# Nanobody design against a chloroplast ATP synthase epsilon chain

The target is the chloroplastic ATP synthase epsilon chain of *Chara vulgaris*.

Target sequence: MTLNLRIMAPNRIVWNSQTEQIILSTNSGQIGVLKDHTPLLTALDIGVIKIRIDSKWTTMALMGGFAMIDSNQVTILVNEAEEGNQIDLKNAQENFQLTQQSLLQAKSKKQIIEAKLAFKRAKARLEAISMIS

Starting nanobody, numbered sequentially along the chain: AVQLQASGGGFVQPGGSLRLSCAASGFISYLYDMGWFRQAPGKEREFVSYITGLDGTTYYEDSVKGRFTISRDNSKNTVYLQMNSLRAEDTATYYCAAEFPGLEPGLYRRMDYWGQGTQVTVSS

Computed backbone of the complex, before any changes:
């Protein structure tokens, strides 16, 4: 294990471990973090994080936040987080489809913004449970 | 880890048929958009066929419509491309690819996951 990863939500520590690799979702795409990554502060998009420990991947849904990487310490502050294996698949599928429909039907600027956020959250959750380790 | 294993390619005469298979591991494939792309030497990779996650809507490049059929077997986590009435211009390396669905199908887009490819050669 070469990285120290801590993921924090406002009311709890969501994840705290040594890890081999982390894949983060940023507004400009995915970035991979390995041992000795250069210092970085980046905003996180609503999406998934992938965490590799002992050659096994765990996937979590993150509802936005930011990541700070320095000296093999990765600190992630998020609004919300869910482990993929704790998400109900049927509920996530239904919510993905419902939010997709809502976004296609949204008309005002406010409705479009709200529907996009709901869809991104639903997508992150479904993607998180879709991964088999 | 996510892996896509394409197979079923080979040498066939014009007018013949082949079935390609793409076995997926590491993810629940029916939730993903999955498709076939091909690349002939010296040419850009091009879209062939696509099946959307969840609802299973299929799409085909115009030159293969009516000849190729994409299908899915969820119990085997596998996608197939049935290729009939093959022509010399279908000669290429065929790649299986997958992407988690967004608002639009991923036609002509970079896919997140790619298989190694399987060679299809159509010649007399």
């Amino acid at each position: 294990m070469t990285l120290n990863l801590r993921i924090m939500a406002p009311n709890r520590i969501v994840w705290n471990s040594q890890t081999e690799q982390i894949i983060l979702s940023t507004n400009s795409g995915q970035i991979g973090v390995l041992k000795d990554h250069t210092p970085l502060l980046t905003a996180l998009d609503i999406g998934v994080i992938k965490i590799r420990i002992d050659s096994k991947w765990t996937t979590m849904a993150l509802m936005g936040g930011f990541a700070m990487i320095d000296s093999n310490q990765v600190t992630i502050l998020v609004n919300e987080a869910e482990e993929g294996n704790q998400i109900d698949l049927k509920n996530a599928q239904e919510n993905f489809q419902l939010t997709q429909q809502s976004l296609l039907q949204a008309k005002s600027k406010k409705q479009i913004i709200e529907a996009k956020l709901a869809f991104k959250r639903a997508k992150a959750r479904l993607e998180a449970i879709s991964m088999i380790s | 880890a996510v892996q896509l294993q394409a197979s079923g390619g080979g040498f066939v005469q014009p007018g013949g048929s082949l079935r390609l298979s793409c076995a997926a591991s590491g993810f629940i494939s029916y939730l993903y958009d999955m498709g076939w792309f091909r690349q002939a030497p010296g040419k850009e990779r091009e879209f062939v066929s696509y099946i959307t996650g969840l609802d299973g809507t299929t799409y085909y490049e115009d030159s293969v419509k009516g000849r190729f059929t994409i299908s899915r077997d969820n119990s085997k986590n596998t996608v197939y491309l049935q290729m009939n009435s093959l022509r010399a211009e279908d000669t290429a390396t065929y790649y299986c690819a997958a992407e988690f669905p967004g608002l639009e199908p991923g036609l002509y887009r970079r896919m997140d996951y790619w298989g190694q490819g399987t060679q299809v050669t159509v010649s007399s």

All structures and binding effects here come from computer models, not from measurements.

## 1. What does I28R do in CDR1?

I28R underperforms the starting design in silico. Arginine keeps isoleucine's backbone hydrogen bond to target S130 and adds a bond to the backbone of target I129, but no longer rests against S130. Binder P101 also loses target F96, and binder Y113 its bond to target K50. The lost contacts may outweigh the new one. The start remains the parent, the design on which further replacements are made.

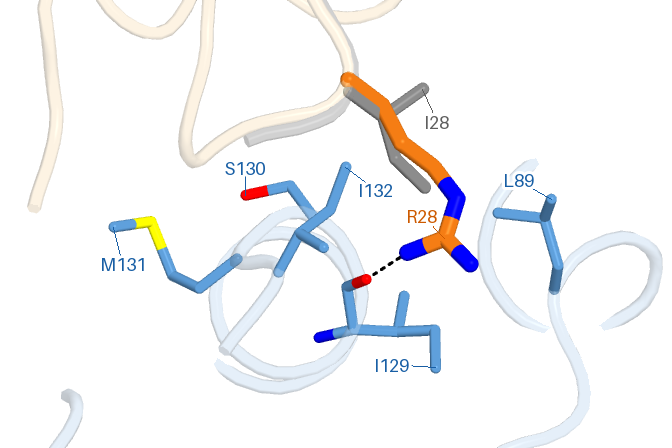
I28R, with the old side chain in gray, the new in orange, and target L89 and I129 to I132 in blue. Each close-up shows one of several predicted models, with close polar atoms joined by dashes; the text follows the consensus of the predictions, so the two can differ.

## 2. How does Y30S+L103V fare?

Predicted binding is about the same. In CDR1, Y30 only grazes target L89 and Q93, so serine gives up little direct contact. In CDR3, valine keeps leucine's hydrophobic partners, target L103 and F119, and adds target L104. Binder G26 and I28 lose their contacts with target I132, so gains and losses may cancel. Neither replacement is kept.

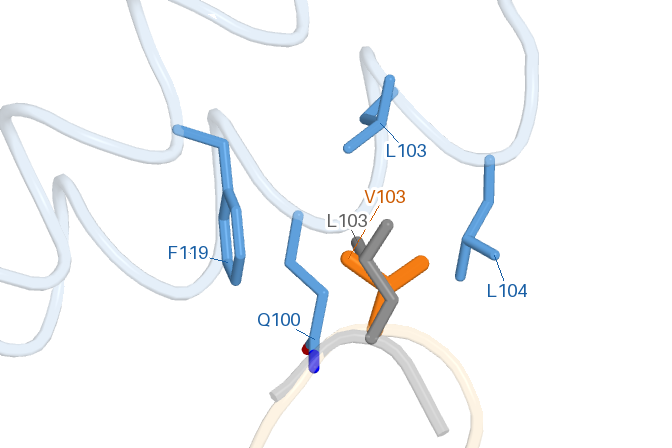
Binder L103V beside target Q100, L103, L104 and F119.

## 3. What about Y30F+L103V?

The design is roughly level with the parent in silico. Phenylalanine, lacking tyrosine's hydroxyl, merely brushes target Q93. V103 sits against target L103, L104 and F119, and its backbone bonds to target Q100. Binder L31 gains target L89, while Y113 loses its bond to target K50. The parent stays.

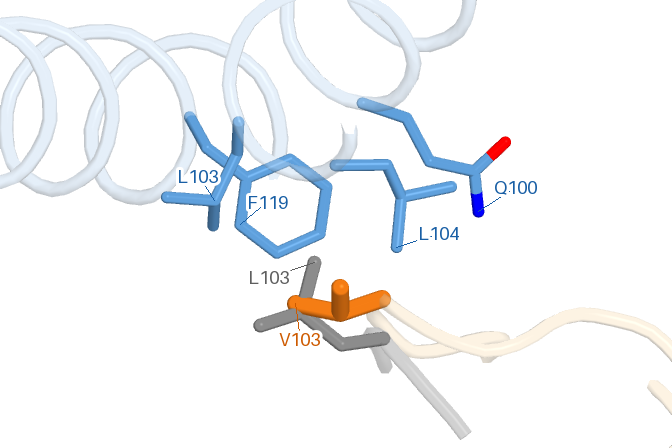
Binder L103V in this design, with target Q100, L103, L104 and F119.

## 4. What happens when Y32W enlarges a CDR1 ring?

The modelled interface improves slightly. Tryptophan, like tyrosine, hydrogen-bonds to target S130, but its packing shifts from that serine to target M131. Methionine's flexible, nonpolar side chain is a good partner for a broad aromatic ring, which may explain the gain. This design becomes the parent.

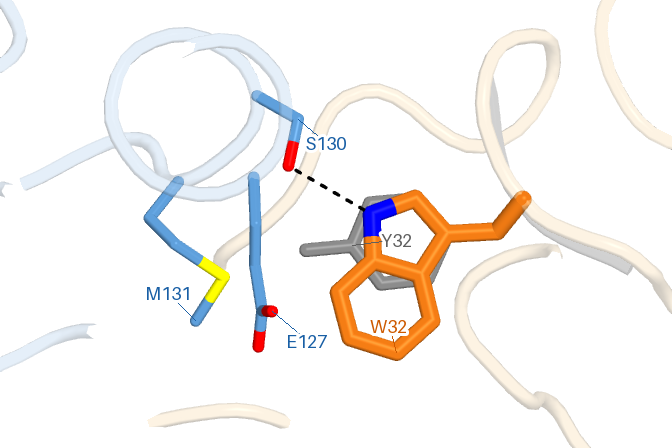
Y32W with target E127, S130 and M131.

## 5. How does E99Q+L103V affect CDR3?

The pair is predicted to boost binding slightly. E99Q removes a negative charge, though neither residue is in lasting contact with the target. V103 retains the parent's packing against target L103, L104 and F119 and adds a backbone hydrogen bond to target Q100. That bond also appears in design 3 without a net gain, and neither replacement is tested alone, so the credit cannot be assigned. Both are carried forward.

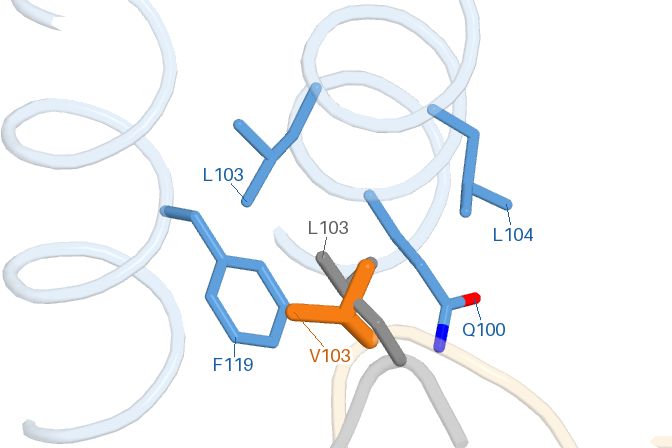
Binder L103V among target Q100, L103, L104 and F119.

## 6. What does E104Y change?

The predicted effect is negligible. In CDR3, glutamate only skims target L104, whereas tyrosine lays a ring against it, a more natural match for leucine. Binder L31, however, loses target L89 and Q93, perhaps offsetting the new packing. The parent keeps E104.

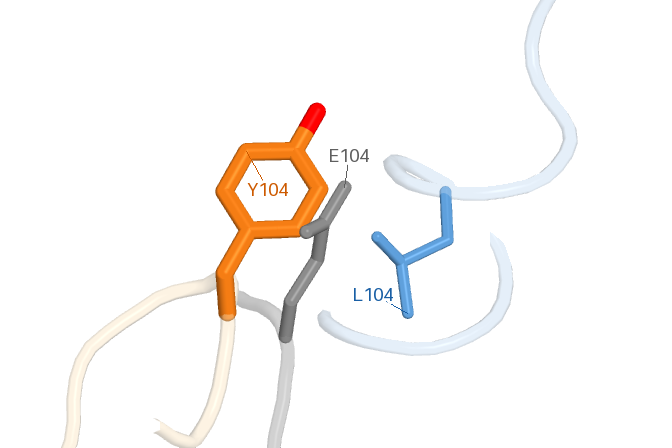
Binder E104Y next to target L104.

## 7. What follows from P101V in CDR3?

The modelled interface deteriorates sharply. Valine still meets target F96 and adds a backbone hydrogen bond to target K123, so the local contacts do not explain the drop. Farther away, binder L31 loses target L89 and Q93, and binder L54 loses target Q97. Proline restricts the backbone and may hold CDR3 in a shape that seats the other loops. P101 stays.

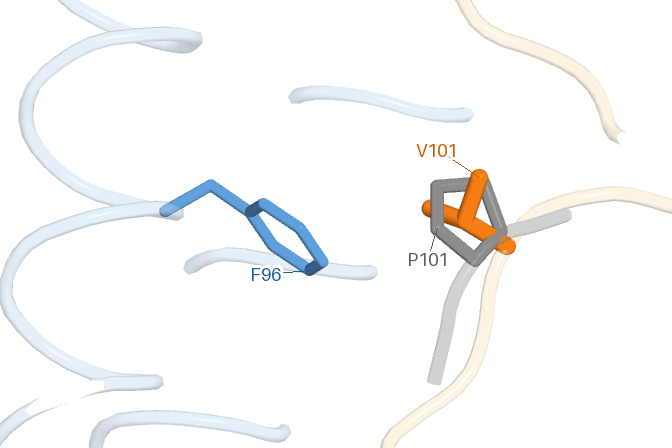
P101V against target F96.

## 8. How does a new charge, G102E, play out?

The design performs much like the parent in silico. Glutamate preserves this CDR3 position's backbone hydrogen bond to target Q100, lies along target K123 and forms a salt bridge with it. Exposed salt bridges often yield little because both charges must shed water, which may apply here. Binder L31 also loses target L89. The replacement is dropped.

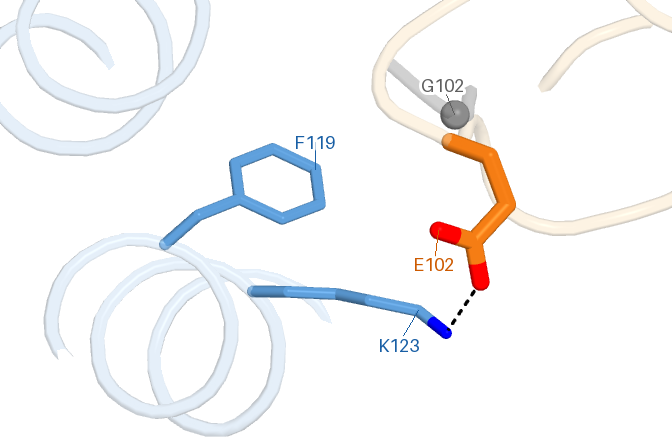
G102E with target F119 and K123.

## 9. What does W32Y do in the current parent?

Restoring tyrosine is predicted to diminish binding. The hydrogen bond to target S130 survives, but the ring's packing moves from target M131 back to S130, and binder Y113 loses its bond to target K50. Together with design 4, this suggests that tryptophan's advantage lies in its packing. W32 is retained.

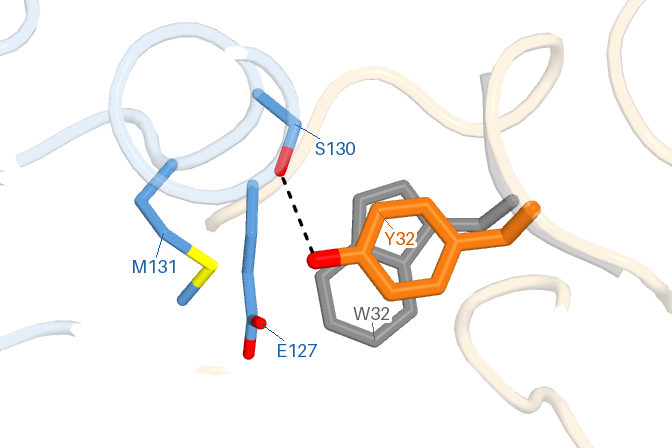
W32Y beside target E127, S130 and M131.

## 10. How does G102S compare?

G102S underperforms the parent in silico. Serine loses the backbone hydrogen bond to target Q100 and makes only glancing contact with target Q100, F119 and K123. Neighbouring P101 also comes away from target F96. Since the larger glutamate is tolerated, size alone is an unlikely cause, and the lost bond and packing fit better. Glycine stays.

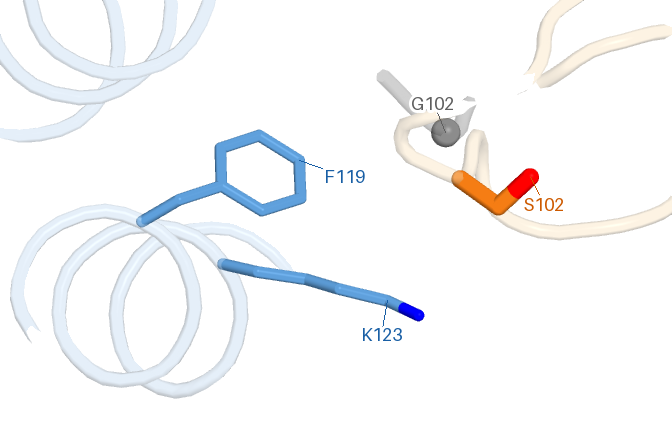
G102S near target F119 and K123.

## 11. What comes of two new aromatics, I28Y+P101W?

This pair is predicted to diminish binding greatly. In the parent, I28 holds target S130 through packing and a backbone bond, while P101 rests on target F96. The new design cannot be placed reliably, so its contacts are unknown. Both positions fare poorly in the earlier single replacements, and either bulky ring could be responsible. Neither is kept.

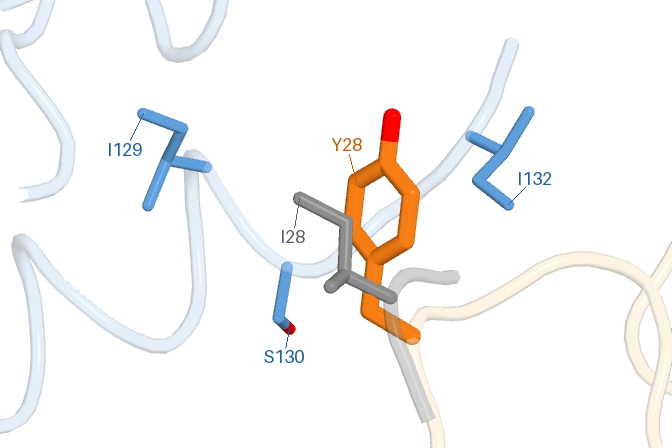
I28Y with target I129, S130 and I132.

## 12. How does CDR1 respond to Y30N+L31H?

The design underperforms by a wide margin in silico. The parent's Y30 is peripheral, but L31 nestles among target L89, Q93, L126 and S130. The new binding position is too uncertain for contacts to be read. Polar histidine may suit that partly hydrophobic site poorly, and designs 2 and 3 tolerate changes at position 30, but L31H is not tested alone. The parent is unchanged.

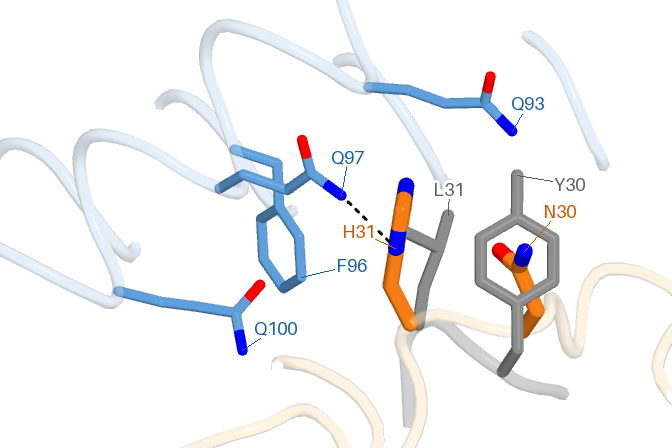
Y30N+L31H, with the old binder laid onto the new pose, near target Q93, F96, Q97 and Q100.

## 13. What is the effect of S29F in CDR1?

S29F outperforms the parent in silico. Neither serine nor phenylalanine touches the target consistently, so the effect appears indirect. Binder G26 gains a backbone bond with target I132, I28 reaches target L89, and Y30 hydrogen-bonds to target Q93. Meanwhile L31 loses target L89, and L54 loses target Q93 and Q97. The ring may settle CDR1 into a more favorable shape. This design becomes the parent.

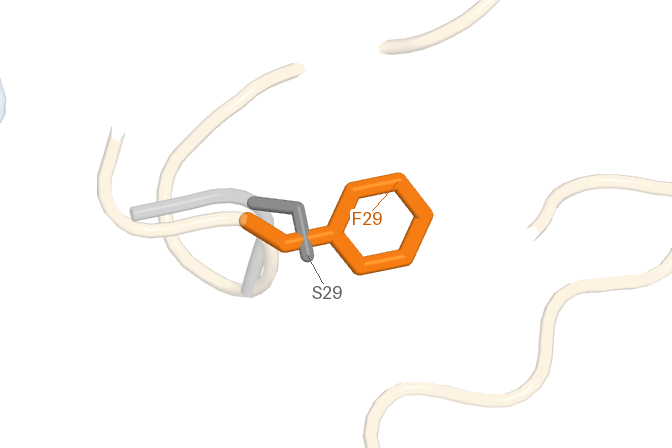
S29F, with no target residue close enough to be drawn.

## 14. Where does F27W+F100N lead?

The modelled interface deteriorates severely. In the parent, F27 of CDR1 lies against target M131, and F100 of CDR3 against target K123, L126 and E127. No dependable pose emerges for the new design. Small, polar asparagine probably cannot replace the ring's packing, though tryptophan at 27 may also contribute. Both replacements are discarded.

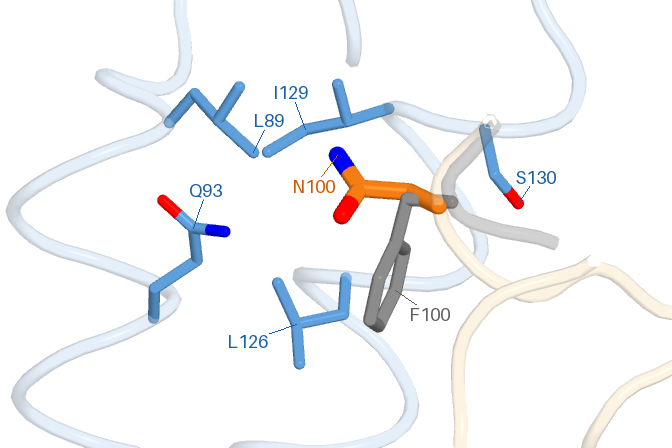
F100N, with the old binder laid onto the new pose, near target L89, Q93, L126, I129 and S130.

## What the predictions favor

The best overall is design 13, which carries S29F+Y32W+E99Q+L103V. It far outperforms the start in silico, and its interface is modelled with confidence.

Final sequence: AVQLQASGGGFVQPGGSLRLSCAASGFIFYLWDMGWFRQAPGKEREFVSYITGLDGTTYYEDSVKGRFTISRDNSKNTVYLQMNSLRAEDTATYYCAAQFPGVEPGLYRRMDYWGQGTQVTVSS

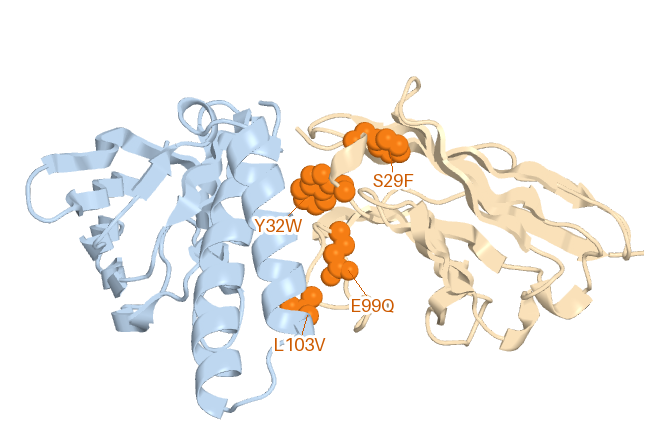
The final complex, with the target in pale blue, the binder in pale orange, and side chains that differ from the start as orange spheres.

On this largely helical site, the predictions favor hydrophobic packing supported by hydrogen bonds. In CDR1, the backbones of G26 and I28 pair with target I132 and S130. Aromatic F27 and W32 cover target M131, with tryptophan preferred to tyrosine at 32, and aliphatic L31 meets target L126. Phenylalanine is favored over serine at 29 despite making no lasting contact.

In CDR3, the favored pattern is an aromatic ring at 100 against target K123, L126 and E127, proline at 101, a residue at 102 that preserves the backbone bond to target Q100, and an aliphatic side chain at 103 against target L103 and F119. L54 of CDR2 joins P101 on target F96, and Y113 bonds to target K50.

The predictions argue against arginine at binder position 28, valine at 101 and serine at 102. They also disfavor I28Y+P101W, Y30N+L31H and F27W+F100N, though only as pairs. An added salt bridge at 102 or ring at 104 brings no clear predicted gain, so each new contact should be weighed against what shifts elsewhere in the interface.